Scientist: This site on an Arm DNA-binding domain-containing protein from Prevotella mixes exposed hydrophobic strands with lysines and arginines. How does an 80-residue helical minibinder accommodate both?

Target: MEKEKMKVLLYLKKSDLDKSGKAPIMGRITIGRSIAQFSCKLSCNPDLWNPRESRMDGKSREAVEINGRLENLLLSIQSAYQSLIAKGCLFDATEVKEQFQGSVQARCM

Starting binder: DVLDRIRSFLSRIDAPFFKANRPKIIRRLRNLVLAAGLSVDEIEDLAFLVMAEAEEEYGEEDAQAFYQALMDLAEKLREQ

Backbone model:
Amino acid sequence: MEKEKMKVLLYLKKSDLDKSGKAPIMGRITIGRSIAQFSCKLSCNPDLWNPRESRMDGKSREAVEINGRLENLLLSIQSAYQSLIAKGCLFDATEVKEQFQGSVQARCM
Amino acid sequence: DVLDRIRSFLSRIDAPFFKANRPKIIRRLRNLVLAAGLSVDEIEDLAFLVMAEAEEEYGEEDAQAFYQALMDLAEKLREQ
Repeated sequence: MEKEKMKVLLYLKKSDLDKSGKAPIMGRITIGRSIAQFSCKLSCNPDLWNPRESRMDGKSREAVEINGRLENLLLSIQSAYQSLIAKGCLFDATEVKEQFQGSVQARCM
Repeated sequence: DVLDRIRSFLSRIDAPFFKANRPKIIRRLRNLVLAAGLSVDEIEDLAFLVMAEAEEEYGEEDAQAFYQALMDLAEKLREQ
């Protein structure tokens, strides 16, 4: 099976700082040529974001909570991906996004 | 190392210059990758890494443009 490998990038949208100087944490799912983007509904001080590790640096309560939520989100995305694989139909990054967000039924069904 | 060469290439290009010269910059990136002699699968993996690096330097739209350009290259090579 030449199934395209799913990858997920977590990053800050630094153009969209809030009043406290924090940027929204965003996610980008790739499956082959398809791309889907979503908000993680979390924000982080850009000075504390580690782009290579896709997490907030430091040991503060905020860092522990944000990193825990990001880890749970990544697990949820992976679970959605495996569910779509088990259905045995074609799907793309948008359908993985819709599946883990619980927004609309994936069209591959 | 191809990834290090790409990082050096991207670090020299600021966002205003990239936006004014997007097709030329993308063409140079594709030529750099072609010269490295990578397999199709290696180019696809590299496309994600280049996108991650470009996200930090250029933002969402430009990072996606780099990804799509390298995925287009990989698709063309796979069809050969």

Colleague: It approaches with helices 3 and 4. All the structures are models, and the binding outcomes are predicted from them rather than measured.

Scientist: The first trial changes the binder with p.Arg7Val, p.Glu55Lys and p.Gln68Ile. Arg7 has no steady contact, Glu55 touches target Leu9, Tyr11 and Arg28, and Gln68 meets target Arg33 and Ile35. What happens?

Colleague: Predicted affinity is far lower, with no reliable pose. Lysine may turn the salt bridge with target Arg28 into repulsion.

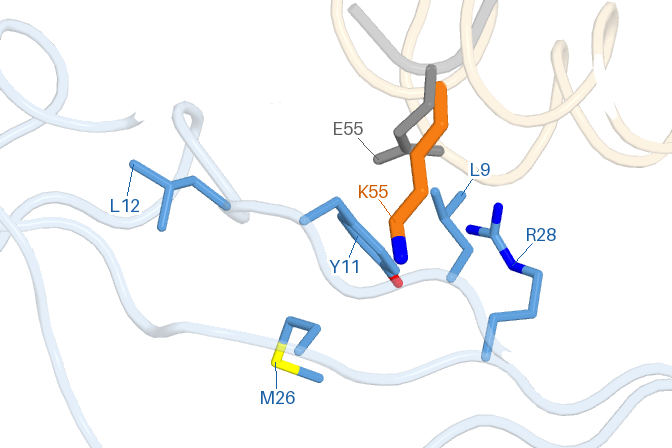
Here p.Glu55Lys is overlaid on the parent pose near target Tyr11 and Arg28, with old side chains gray, new ones orange and target residues blue. Dashes in these pictures mark polar contacts in a single prediction; the description keeps to bonds found in a majority of the models.

Scientist: And p.Asp45Glu, p.Glu56Gln and p.Glu60Phe? Asp45 and Glu56 pair with target Lys7 and Lys14, respectively. Glu60 hydrogen-bonds to target Tyr11 and Gln37 and rests against Lys13.

Colleague: The variant badly underperforms in silico. Glu45 keeps its salt bridge, Gln56 trades its own for backbone hydrogen bonds, and Phe60 finds no steady partner. Lost charge pairing and polar anchoring probably contribute.

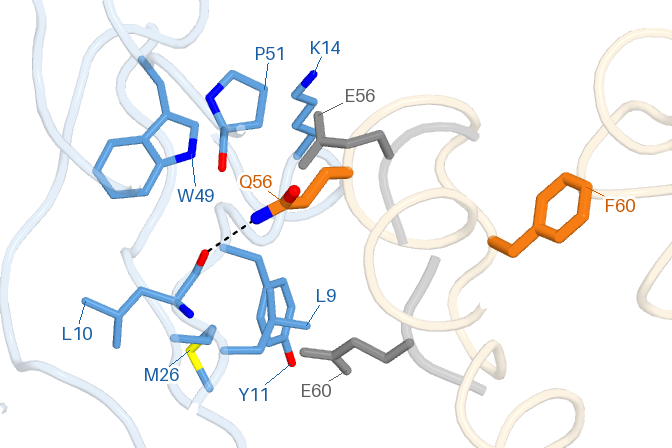
The changes p.Glu56Gln and p.Glu60Phe appear near target Tyr11, Lys14 and Pro51.

Scientist: What about p.Arg7Gln, p.Phe48Arg and p.Asp72Val? Phe48 lies across target Lys7, Val8, Leu9 and Thr30, while Asp72 pairs with target Arg33.

Colleague: They are predicted to be very harmful, leaving no credible pose. Arginine plausibly suits that greasy patch poorly, and valine cannot form a salt bridge.

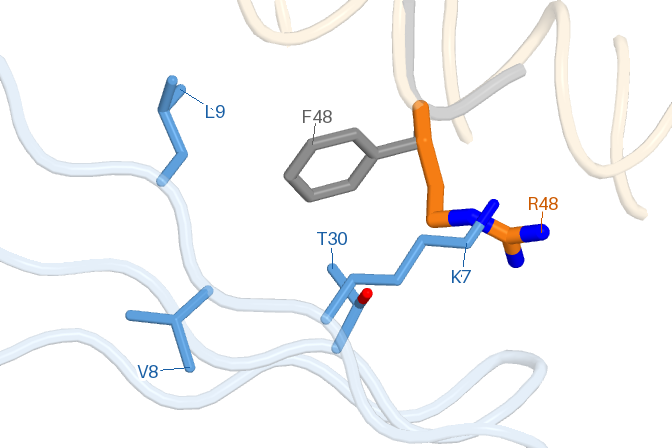
The change p.Phe48Arg is overlaid on the parent pose beside target Val8, Leu9 and Thr30.

Scientist: Next come p.Arg7Trp, p.Glu60Asp and p.Tyr67Gln. Tyr67 covers target Thr30 and Ile35 and hydrogen-bonds to the target's Gly32 backbone.

Colleague: This is computed to be strongly unfavorable, and the placement is uncertain. The shorter acid may miss target Tyr11, while glutamine lacks the ring's packing surface.

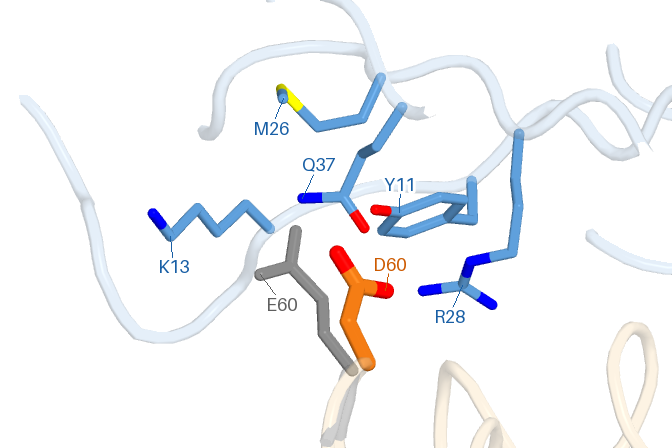
The change p.Glu60Asp is overlaid on the parent pose near target Tyr11, Lys13 and Gln37.

Scientist: How do p.Arg7Tyr, p.Glu44Asp and p.Ala52Ile fare? Glu44 sits near the like-charged target Glu4, and Ala52 touches target Leu9.

Colleague: They are expected to hurt greatly, with no dependable pose. Isoleucine might crowd the interface, although replacing Arg7 could also matter.

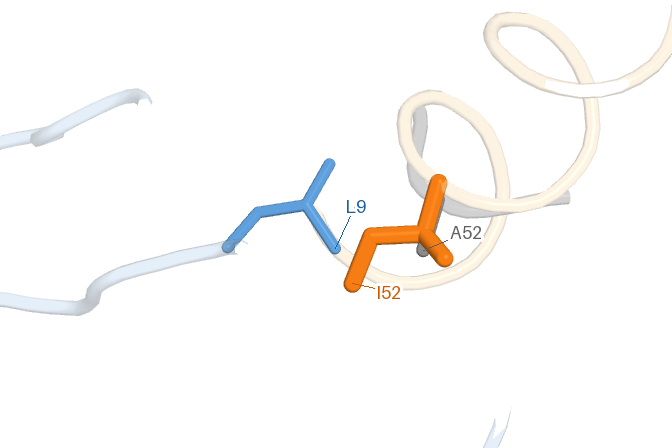
The change p.Ala52Ile is overlaid on the parent pose beside target Leu9.

Scientist: Consider p.Gln68Asp, p.Asp72Glu and p.Glu75Asp. Gln68 hydrogen-bonds to the target's Arg33 backbone, and both acids pair with that arginine.

Colleague: Predicted affinity is much lower, again without a trustworthy pose. Aspartate may be ill suited to lying against target Ile35, and the swapped acids have different reach.

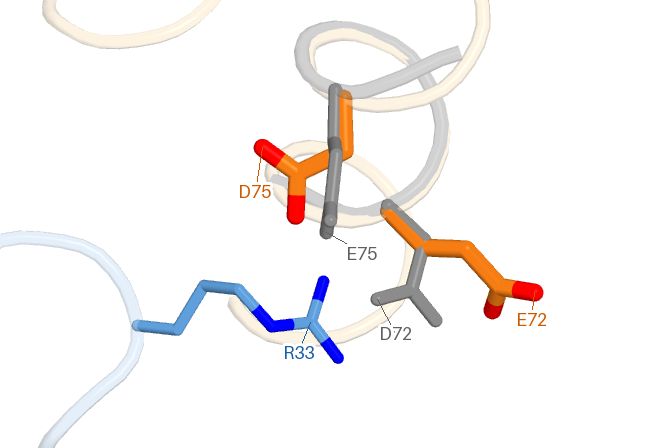
The changes p.Glu75Asp and p.Asp72Glu are overlaid on the parent pose near target Arg33.

Scientist: Now p.Phe17Tyr, p.Gln68Leu and p.Met71Tyr? Phe17, in helix 2, has no steady contact, Gln68 meets target Arg33 and Ile35, and Met71 touches target Gly32.

Colleague: This variant outperforms in silico and becomes the parent sequence. Leu68 packs against target Arg33 and Ile35. Tyr71 covers target Gly32 and Arg33 and hydrogen-bonds to Glu4, while Tyr17 makes no contact. Better packing around this loop may outweigh losing the Gln68 hydrogen bond and Glu75 salt bridge, but no change is isolated.

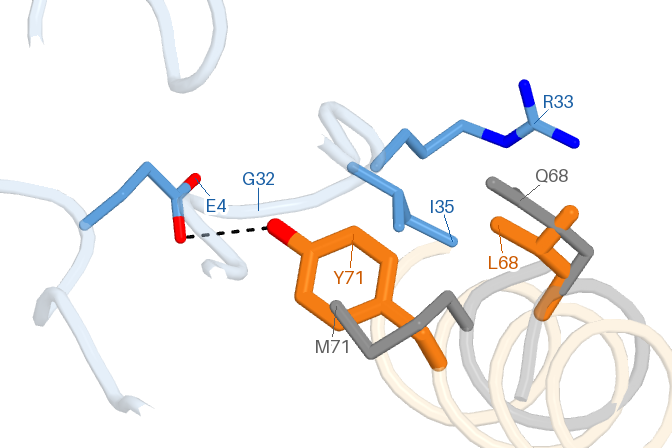
The changes p.Met71Tyr and p.Gln68Leu appear with target Glu4, Gly32, Arg33 and Ile35.

Scientist: Then p.Asp1Ser, p.Asn21Arg and p.Glu79Arg, in the opening loop, helix 2 and helix 4? None of those residues steadily touches the target.

Colleague: They are predicted to be helpful and join the parent sequence. The replacements make no steady contacts either, so the interface doesn't explain the gain.

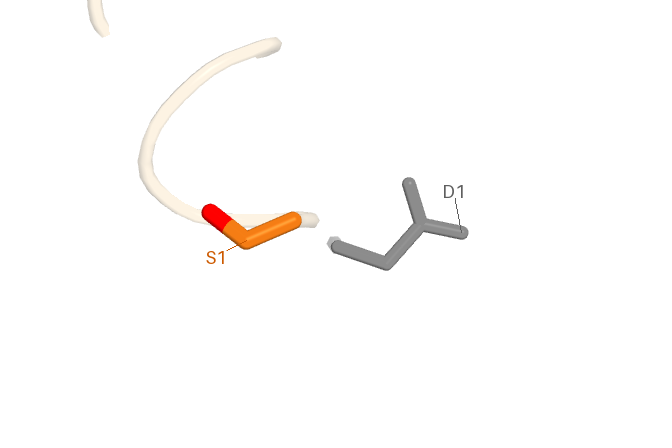
The change p.Asp1Ser is shown with no target residue close enough to draw.

Scientist: What of p.Ala52Pro, p.Glu60Thr and p.Gln64Val? Ala52 touches target Leu9, Glu60 now holds target Tyr11 and Lys13, and Gln64 contacts target Arg28, Ile35 and Gln37.

Colleague: They are computed to be highly unfavorable, and the binder shifts. Thr60 loses contact, and Val64 keeps only target Ile35. Pro52 adds target Tyr11 but may distort helix 3.

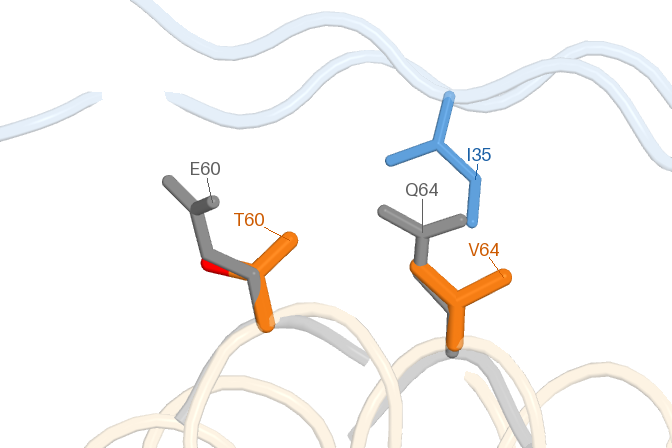
The changes p.Glu60Thr and p.Gln64Val appear near target Ile35, with the parent overlaid on the new pose.

Scientist: And p.Ala52Val, p.Glu60Trp and p.Glu75Lys? The first two affect contacts with target Leu9, Tyr11 and Lys13, while Glu75 now lacks a steady partner.

Colleague: Predicted affinity is far lower. In a shifted pose, Val52 touches target Leu9 and Tyr11, Trp60 moves to target Arg28 and Ile35, and Lys75 pairs with target Glu4. These apparently cannot replace the original fit.

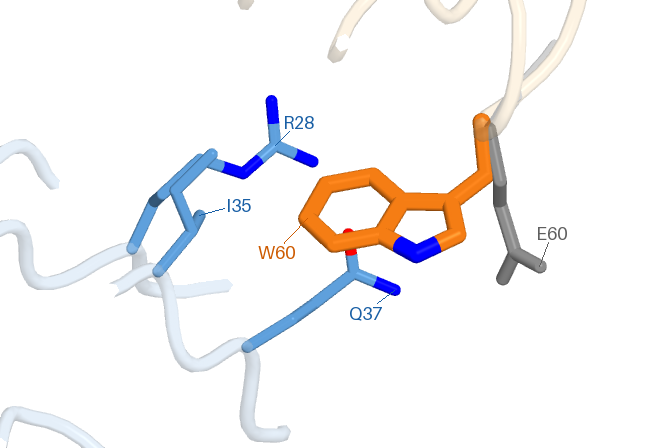
The change p.Glu60Trp appears near target Arg28 and Ile35, with the parent overlaid on the new pose.

Scientist: Take p.Glu60Lys, p.Asp72Met and p.Glu75Tyr. Glu60 lies against target Lys13, and Asp72 pairs with target Arg33.

Colleague: Together they are expected to hurt severely, and no convincing pose emerges. Removing acids and adding lysine probably clashes with this basic surface.

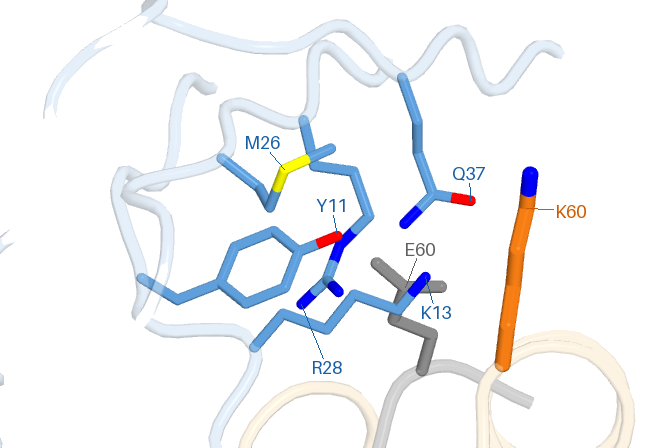
The change p.Glu60Lys is shown near target Tyr11, Lys13 and Arg28.

Scientist: How about p.Asp45Glu, p.Glu60Asp and p.Leu68Arg? The old residues engage target Lys7, target Tyr11 and Lys13, and target Arg33 and Ile35, respectively.

Colleague: The variant underperforms in silico by a wide margin. Glu45 keeps its salt bridge, but Asp60 switches to target Arg28 and Gln37. Arg68 still packs, while placing positive charge beside target Arg33. That repulsion and the displaced acid may both count.

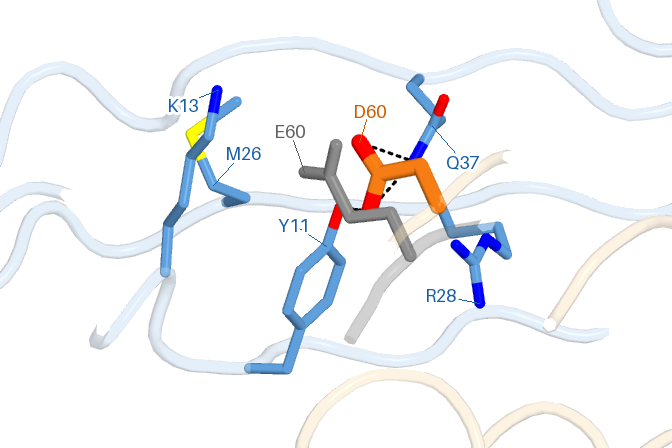
The change p.Glu60Asp is shown with target Tyr11, Arg28 and Gln37.

Scientist: Next are p.Glu44Ile, p.Glu53Ser and p.Tyr67Phe. Glu44 grazes target Lys7, Glu53 now pairs with target Arg52, and Tyr67 hydrogen-bonds to target Gly32.

Colleague: They are predicted to be very harmful, with no reliable pose. Serine lacks the charge and phenylalanine the hydroxyl, so either loss could be responsible.

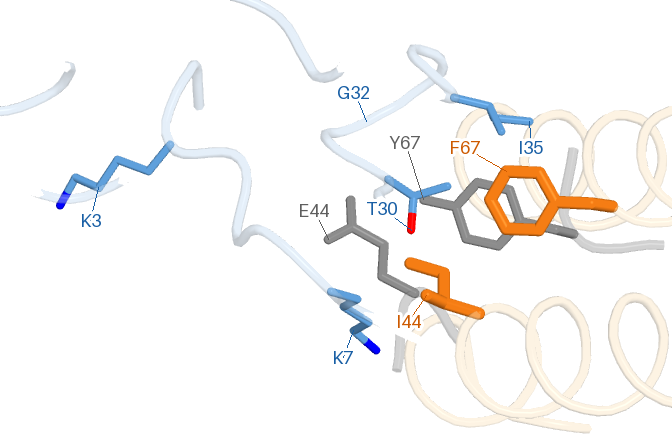
The changes p.Tyr67Phe and p.Glu44Ile appear near target Lys7, Thr30, Gly32 and Ile35.

Scientist: And p.Glu44Leu, p.Glu60Arg and p.Tyr71Phe? Glu44 brushes target Lys7, while Glu60 and Tyr71 hydrogen-bond to target Tyr11 and Glu4, respectively.

Colleague: Predicted affinity is much lower, and the pose moves. Leu44 still brushes target Lys7, Arg60 touches only target Gln37, and Phe71 keeps its packing. Both hydrogen bonds disappear, as does Glu56's salt bridge, which likely contributes.

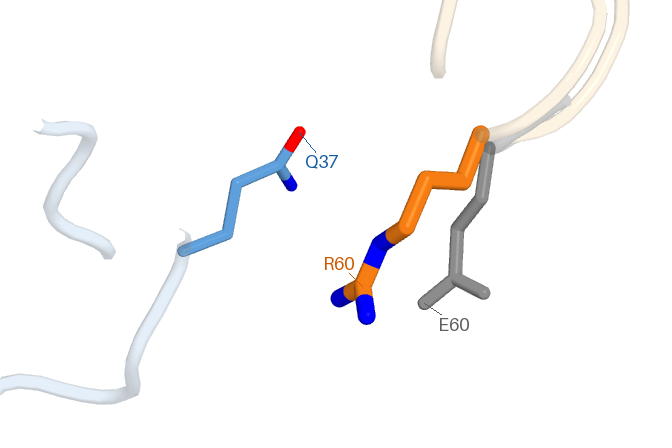
The change p.Glu60Arg appears beside target Gln37, with the parent overlaid on the new pose.

Scientist: What about p.Glu55Ile, p.Glu60Gln and p.Gln64Phe? Glu55 pairs with target Arg28, Glu60 holds target Tyr11 and Lys13, and Gln64 hydrogen-bonds to target Gln37.

Colleague: These are computed to be strongly unfavorable. Ile55 packs against target Leu9, Tyr11 and Arg28, and Phe64 against target Ile35 alone. Gln60 hydrogen-bonds to target Tyr11 and Gln37 but leaves Lys13. Packing and hydrogen bonds seem not to compensate for the missing charges.

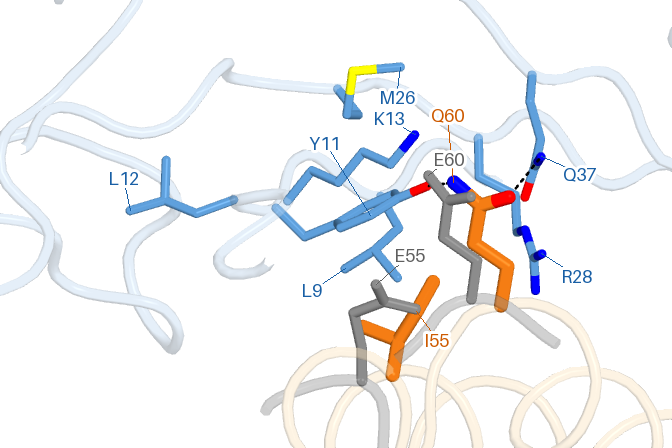
The changes p.Glu60Gln and p.Glu55Ile appear with target Leu9, Tyr11, Arg28 and Gln37.

Scientist: Then p.Ala52Ile, p.Glu53Asp and p.Gln64Glu? Ala52 touches target Leu9, Glu53 pairs with target Arg52, and Gln64 contacts target Arg28, Ile35 and Gln37.

Colleague: They are expected to hurt, though less drastically. Glu64 gains a salt bridge with target Arg28, and Ile52 reaches target Pro51. However, Asp53 only skims target Arg52, and Phe48 and Met51 lose some packing, perhaps because isoleucine props helix 3 away.

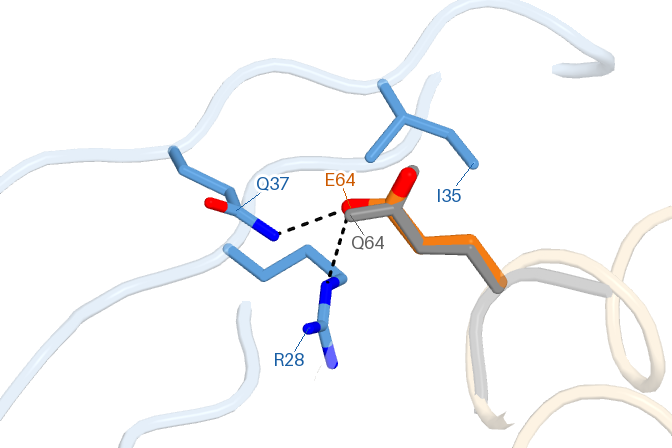
The change p.Gln64Glu is shown with target Arg28, Ile35 and Gln37.

Scientist: Which design comes out best?

Colleague: The one carrying p.Asp1Ser, p.Phe17Tyr, p.Asn21Arg, p.Gln68Leu, p.Met71Tyr and p.Glu79Arg. It outperforms the start in silico, with a confidently modeled interface.

Final binder: SVLDRIRSFLSRIDAPYFKARRPKIIRRLRNLVLAAGLSVDEIEDLAFLVMAEAEEEYGEEDAQAFYLALYDLAEKLRRQ

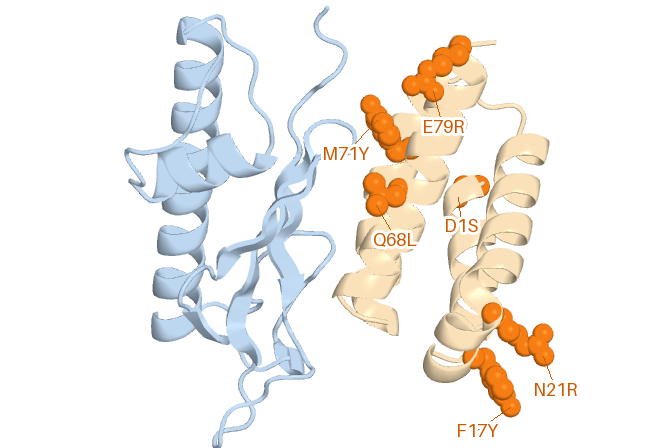
The final complex shows the target in pale blue, the binder in pale orange and changed side chains as orange spheres.

Scientist: So what does this target want?

Colleague: Since the changes come in groups, each preference is an inference. The predictions favor binder Phe48, Met51 and a small Ala52 over target Leu9, with Tyr67, Leu68 and Tyr71 covering the target from Thr30 to Ile35. They favor binder acids at 45, 53, 55, 56 and 72, facing target Lys7, Arg52, Arg28, Lys14 and Arg33, respectively. Binder Glu60 belongs beside target Tyr11 and Lys13, and Gln64 beside target Gln37. They disfavor positive charges at binder positions 48, 55, 60 and 68, bulk at 52, removing the hydroxyls at 67 and 71, and replacing Glu60, even with aspartate or glutamine.